The binder covers a face of an RNA-binding protein from Hyphomicrobiales that is made of strands and their neighbouring loops. Hydrophobic side chains lie among arginines on this face, and the binder lays its first and third helices across it. All structures and binding outcomes here come from computation, and none has been measured.

Target sequence: MARQRERTDPPEPASPARQRIDLFIWHARFLRSRSAAADLVRKGHVRVNALRVTQPGHSLKTGDVLTLALPGRTWIVRVEAFSERRGPAEAGLALYTRLDAAMDATSA

Starting binder: DKEVSRLIRELLKILARVDGYERAEKISEKDFRELYRIRDEFIEKMGKLKEKVRREGINDEDIQTVVSILLSFFFSSFFDIAERARQ

Backbone model:
Amino acid sequence: MARQRERTDPPEPASPARQRIDLFIWHARFLRSRSAAADLVRKGHVRVNALRVTQPGHSLKTGDVLTLALPGRTWIVRVEAFSERRGPAEAGLALYTRLDAAMDATSA
Amino acid sequence: DKEVSRLIRELLKILARVDGYERAEKISEKDFRELYRIRDEFIEKMGKLKEKVRREGINDEDIQTVVSILLSFFFSSFFDIAERARQ
């Protein structure tokens, strides 16, 4: 009997409307652990729509623009979606759009 | 555009340096003078970016958003640092 993740109700749950900023940073794979994501936020290295956020439980919504000041590199990303779990790398890439990079023509 | 991407990356490095000053508990007079030099550098590079966007007729929504965020981010940080330094 093959294992199927097929749902008998809605094919997939709607994305959460909001998500904690530390979970988003971890789910999007900017950092390897949730505790590292929370530390980044607590130390003031993250801004939401240009405003500094220091609460790891800050609630994000789609359309928010995050600025992540990582060592040696700053990222500007727009939140596109939230996931219920940290999935594979391609699932993480689908959660945001990089605004600080050259346009990629790979998404059709 | 390679030059637009390069300018944006340089501006982001400036923001990272300013972020370091914003987190510091104290701002020395030397650090404060350096912040004004950083402001001048930011303004010059932002001017080059905006001029290139204008000259090439670039109407890309993502580039416009990045320009807006860079401006808001820098001046918000600079203003906060300047207010603390007046104490």

Each round is compared with the parent sequence, the best design up to that point. Changes are carried forward only when they improve on it.

## Round 1: L70A and F73Y

With L70A and F73Y, predicted affinity is about the same. In the third helix, binder Leu70 only grazes target Ile76, so Ala gives up little. Binder Tyr73 rests against target Arg47 and Thr67 just as Phe does, with no evident gain from its hydroxyl.

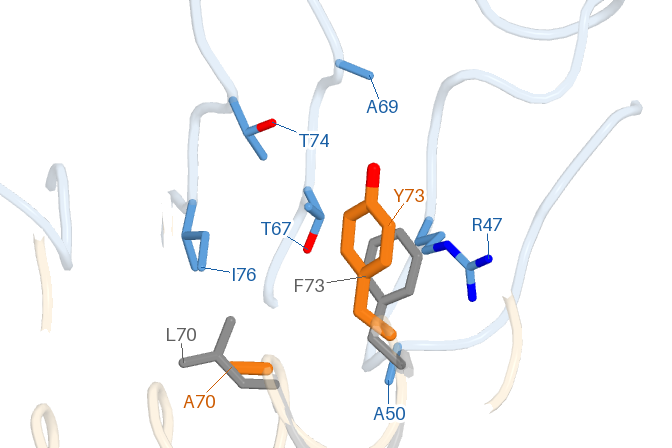
F73Y and L70A near target Arg47, Thr67 and Ile76, with old side chains gray, new ones orange and target residues blue. In every panel, a dashed line is a polar contact in that particular model; the text counts only contacts that most of the models share.

## Round 2: I69F

I69F makes predicted affinity fall sharply. Binder Ile69, in the third helix, sits against the hydrophobic strand residues Val65 and Ile76 of the target. The Phe variant yields no reliable model of the complex, possibly because the ring is too bulky for this space.

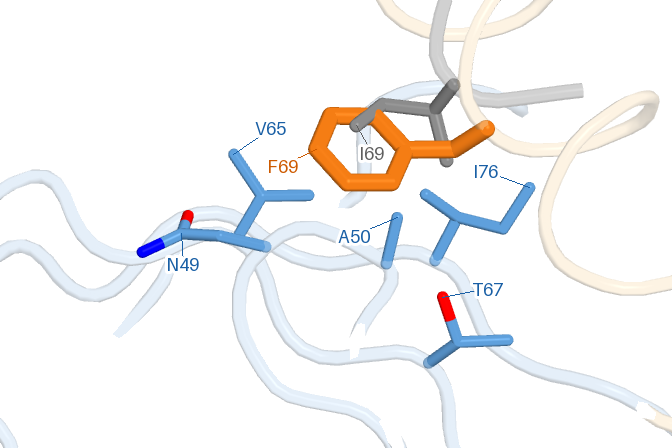
I69F beside target Val65, Thr67 and Ile76.

## Round 3: S72G

S72G leaves predicted affinity essentially unchanged. Ser and Gly at this third-helix position both merely brush target Ala50, suggesting that the Ser hydroxyl contributes little.

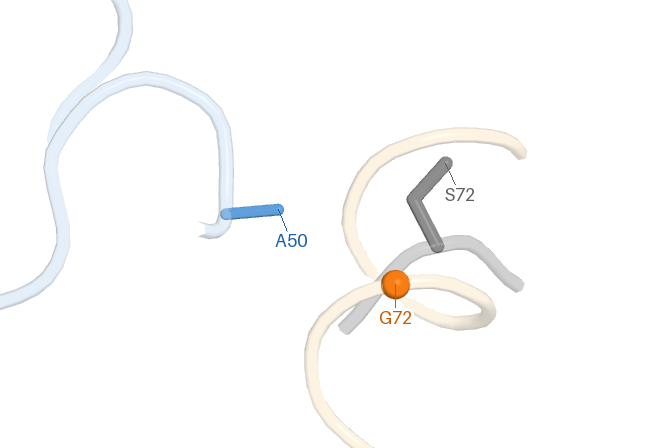
S72G next to target Ala50.

## Round 4: G20A and D60N

The variant with G20A and D60N is predicted to bind more tightly and becomes the parent sequence. Binder position 20 has no lasting target contact either way, though Ala generally stabilizes a helix better than Gly. Binder Asn60, in a loop, comes just within reach of target Met103 and Thr106. Binder Ser5 and Arg9 gain hydrogen bonds to the backbone of target Asp100, although Arg9 also approaches the like-charged target Arg98. Neither change can be credited alone.

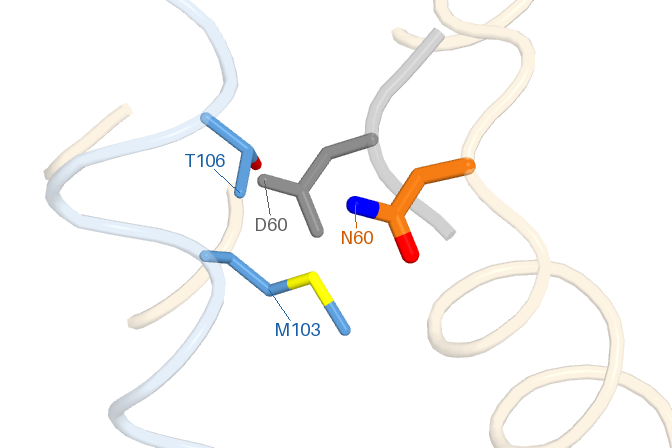
D60N near target Met103 and Thr106.

## Round 5: V4A and D19S

V4A with D19S, both in the first helix, has little effect on predicted affinity. Binder Ala4 keeps Val's contact with target Met103, while Ser19 gives up Asp's salt bridge to target Arg52. The binder's hydrogen bonds to the target Asp100 backbone also disappear, perhaps offset by added packing on target Leu99 and Met103.

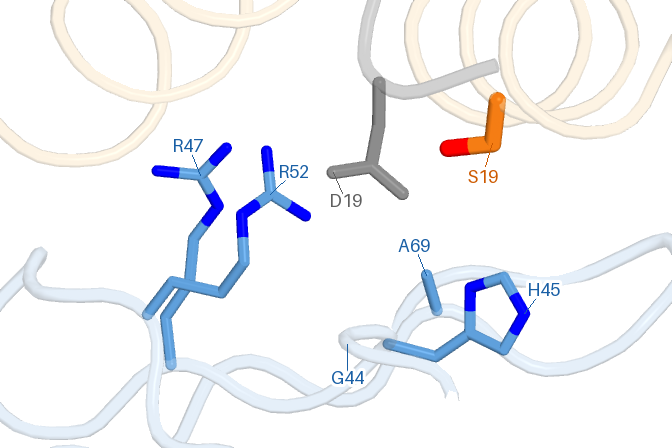
D19S among target His45, Arg52 and Ala69.

## Round 6: E56K and D62P

Predicted affinity decreases with E56K and D62P. Binder position 56, in the second helix, stays clear of the target. Binder Asp62, early in the third helix, pairs with target Arg78 and lies against target Leu99, and Pro does neither. That loss is the likelier cause, even though binder Glu61 takes over the salt bridge.

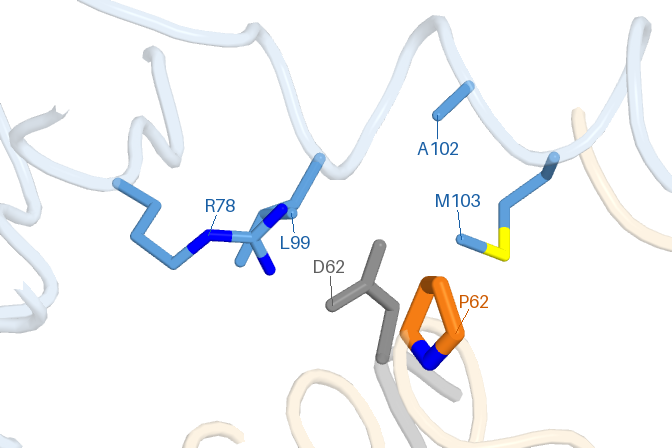
D62P near target Arg78, Leu99 and Met103.

## Round 7: S5N

S5N is inferior by the score. Binder Ser5 hydrogen-bonds to the backbone of target Asp100 and Asp104, and to the Asp104 side chain. Asn keeps only the last of these bonds and leans on target Met103 and Asp104. Binder Arg9 also loses its hold on Asp100, so Asn may unsettle the fit of this end of the first helix.

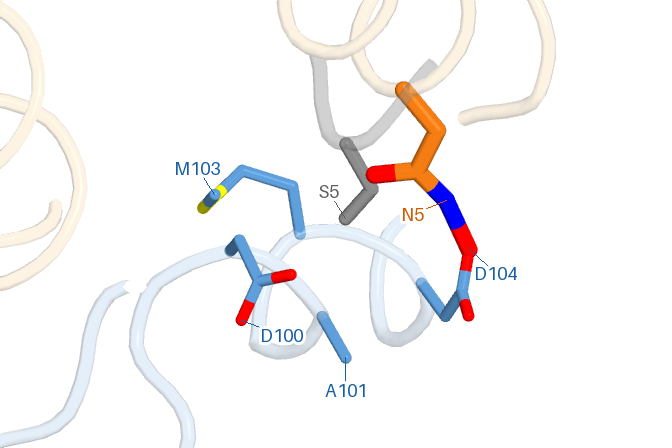
S5N beside target Asp100, Met103 and Asp104.

## Round 8: L12I and S76E

Predicted affinity rises with L12I and S76E, and both enter the parent sequence. In the first helix, binder Ile12 meets the same target residues as Leu: Thr74, Ile76 and Asp100. In the third, binder Ser76 scarcely reaches target Arg47, whereas the longer, negatively charged Glu forms salt bridges with target Arg47 and Arg52. This charge pairing is the more plausible source of the gain.

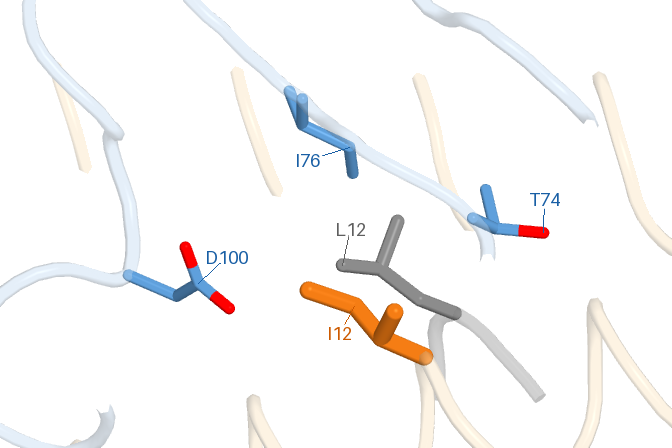
L12I against target Thr74, Ile76 and Asp100.

## Round 9: R6I and R9A

R6I and R9A together are predicted to bind much more weakly. Binder position 6 has no stable target contact, and Ala9 loses only Arg's faint touch on target Asp104. Further along the first helix, binder Arg23 leaves target Ala69 and Pro71, while new polar contacts form nearby. These shifts do not readily explain so large a drop.

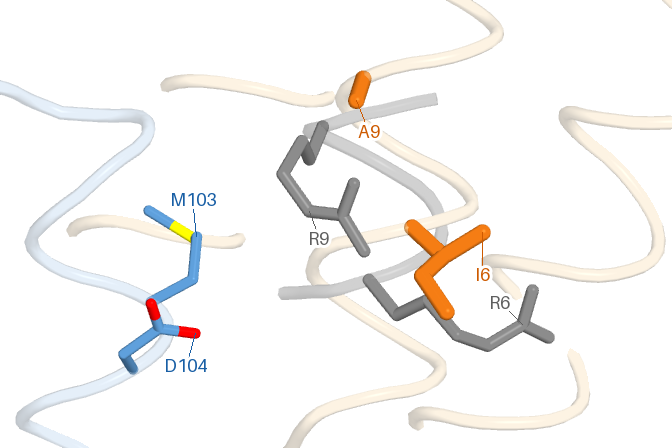
R9A and R6I near target Met103 and Asp104.

## Round 10: R9K and I12V

With R9K and I12V, predicted affinity falls. Binder Lys9 keeps the positive charge but makes no persistent target contact. Binder Val12, a carbon shorter than Ile, still touches target Thr74 but loses Ile76 and Asp100. Reduced packing is a likely cause, though the Lys may contribute.

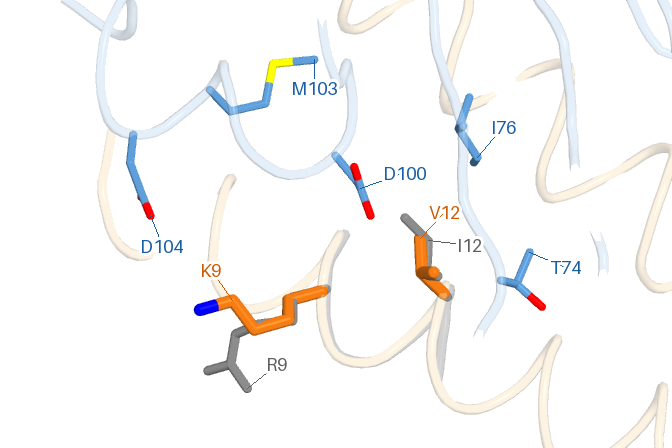
I12V and R9K with target Thr74, Ile76, Asp100 and Asp104.

## Round 11: D62E and E76S

The combination of D62E and E76S is inferior by the score. Binder Glu62 preserves the contacts with target Arg78 and Leu99 and adds Met103. Binder Ser76 offers a hydrogen bond to target Arg47 in place of Glu's salt bridges to Arg47 and Arg52. The result again points to the value of an acid here, without isolating it.

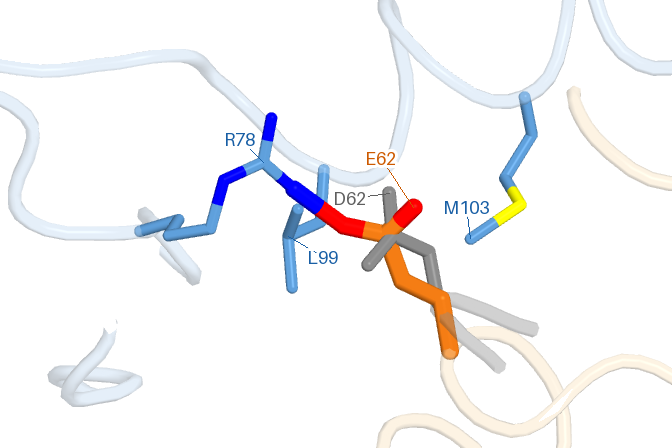
D62E beside target Arg78, Leu99 and Met103.

## Round 12: F73I

Predicted affinity holds about level after F73I. Binder Ile73 still lies against target Arg47 and Thr67, and trades target Ala69 for Ala50. A branched hydrophobic side chain can apparently stand in for the ring.

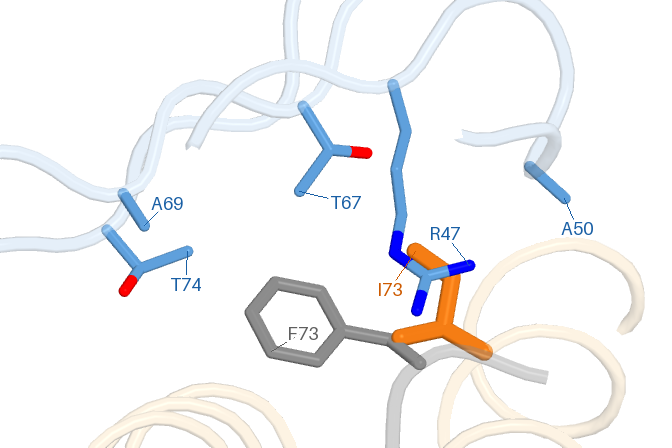
F73I among target Arg47, Ala50, Thr67 and Ala69.

## Round 13: V4I and D19S

V4I with D19S increases predicted affinity, giving a new parent sequence. Neither Val nor Ile at binder position 4 holds a contact with the target here. Binder Ser19 loses Asp's hydrogen bond to target His45 and only skims target Ala69 and Thr74. The contacts do not account for the gain, and D19S brought none when paired with V4A in an earlier parent sequence.

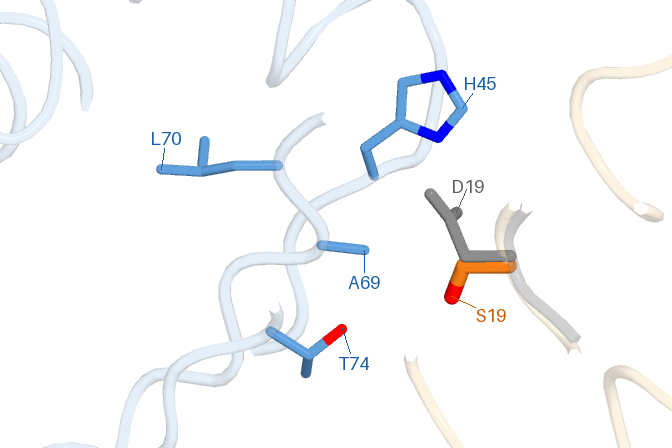
D19S near target His45, Ala69 and Thr74.

## Round 14: D1T and V66F

Predicted affinity decreases steeply with D1T and V66F. At the binder's N-terminus, Thr1 keeps a backbone hydrogen bond to target Met103 but exchanges one with target Thr106 for packing on Ser107. In the third helix, binder Phe66 touches target Leu99, as Val does, and adds Met103, while binder Ile69 loses target Ala50. The ring may displace the helix, although D1T could share responsibility.

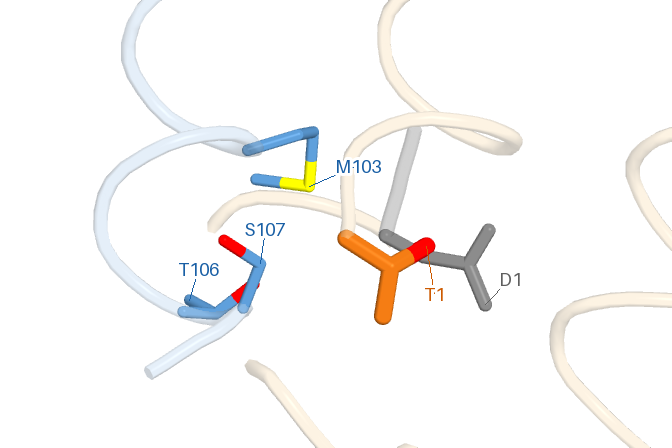
D1T beside target Met103, Thr106 and Ser107.

## Round 15: D1M and F73Q

The design carrying D1M and F73Q is predicted to bind more weakly. Binder Met1 lacks the backbone hydrogen bonds that Asp makes to target Met103 and Thr106. Binder Gln73 stays against target Arg47 and Thr67, reaches Ala50 and hydrogen-bonds to Thr67. Either the looser terminus or a polar group replacing a hydrophobic one could be the cost.

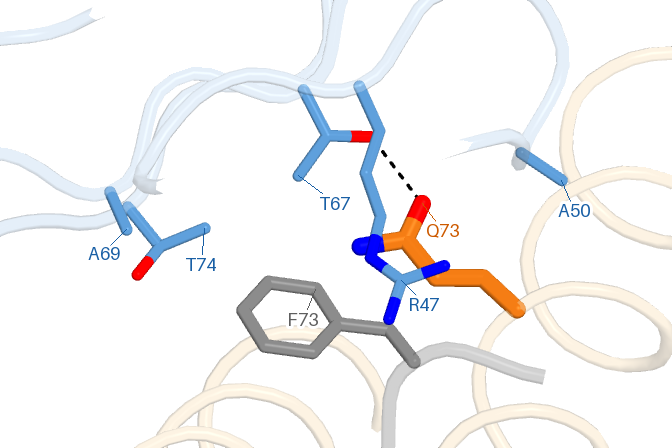
F73Q with target Arg47, Ala50 and Thr67.

## Round 16: I12L

I12L is superior by the score, so Leu returns to the parent sequence. Binder Leu12 keeps target Ile76 and Asp100 but no longer packs against Thr74. Binder Ala16 now meets target Arg73, and binder Val66 meets target Ile76, suggesting that Leu lets both helices seat better. This also strengthens the inference that S76E supplied the gain in round 8.

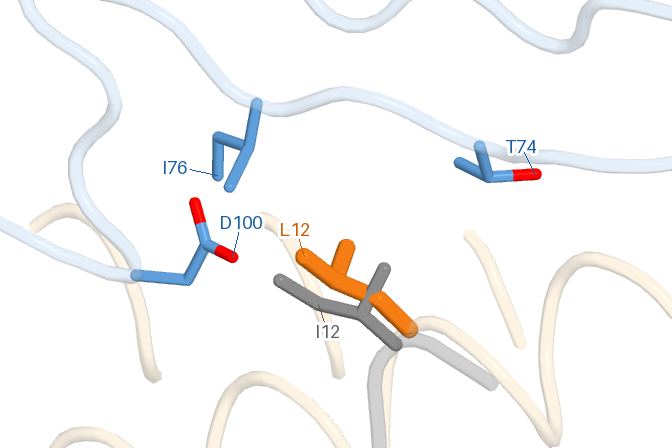
I12L against target Thr74, Ile76 and Asp100.

## Round 17: L15Y and V66L

With L15Y and V66L, predicted affinity falls a long way. In the parent sequence, binder Leu15 lightly touches target Thr74, and binder Val66 fits against target Ile76 and Leu99. The variant has no dependable bound structure to inspect. Crowding at position 66 would fit round 14 too, but neither round tests that position alone.

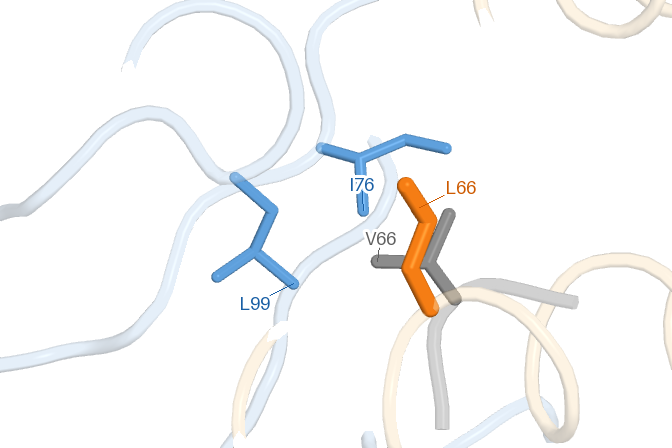
V66L beside target Ile76 and Leu99.

## Round 18: S5L, S72I and F73W

Predicted affinity rises with S5L, S72I and F73W, and all three are kept. Binder Leu5 replaces Ser's hydrogen bonds with packing along target Asp100, Ala101 and Ala102. Binder Ile72 rests on target Ala50, which Ser hardly reaches. Binder Trp73 retains target Arg47, Thr67 and Thr74 and extends to Ala69. Each change adds hydrophobic surface, which may explain the gain, but their shares cannot be separated.

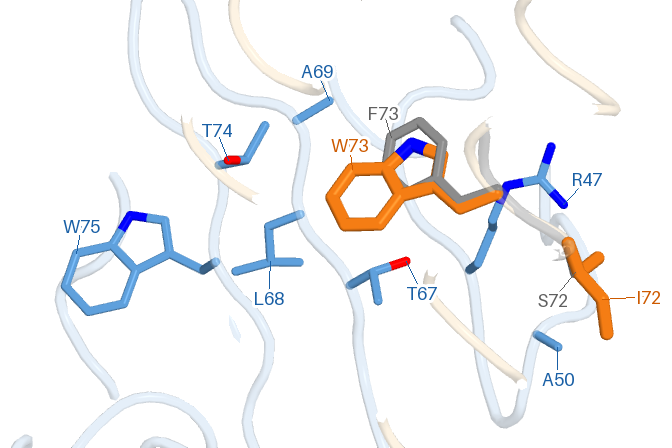
F73W and S72I over target Arg47, Ala50, Thr67, Ala69 and Thr74.

## The resulting design

The best design is that of round 18, which has a confidently modelled interface and a far higher predicted affinity than the start. It carries V4I, S5L, D19S, G20A, D60N, S72I, F73W and S76E.

Final binder: DKEILRLIRELLKILARVSAYERAEKISEKDFRELYRIRDEFIEKMGKLKEKVRREGINNEDIQTVVSILLIWFFESFFDIAERARQ

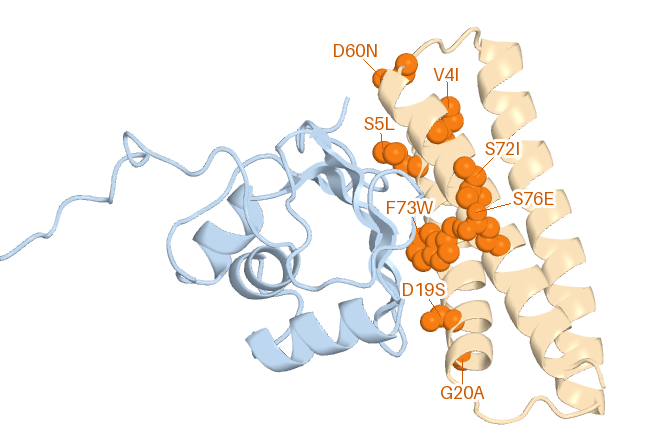
The whole final complex, with the target pale blue, the binder pale orange and side chains that differ from the start as orange spheres.

## What the target wants from a binder

The predictions favor medium-sized aliphatic side chains over target Val65, Ile76 and Leu99: Leu at binder position 12, Val at 66 and Ile at 69. Binder position 73, over target Arg47 and Thr67, accepts hydrophobic side chains of varied shape. Trp there is favored in combination with Ile72 against target Ala50 and Leu5 along the target's Asp100 loop.

Around this core, the models favor acids facing the target's arginines. Binder Asp62 pairs with target Arg78, Glu76 with Arg47, and Glu22 and Asp80 with Arg52. Binder Arg9 bonds to the backbone of target Asp100, and binder Arg23 to that of target Ala69.

The predictions argue against Phe at binder position 69 and Asn at 5. Less certainly, because other changes accompanied them, they disfavor enlarging Val66, shortening position 12, removing the acid at 62 or 76, and replacing Asp1 or Arg9.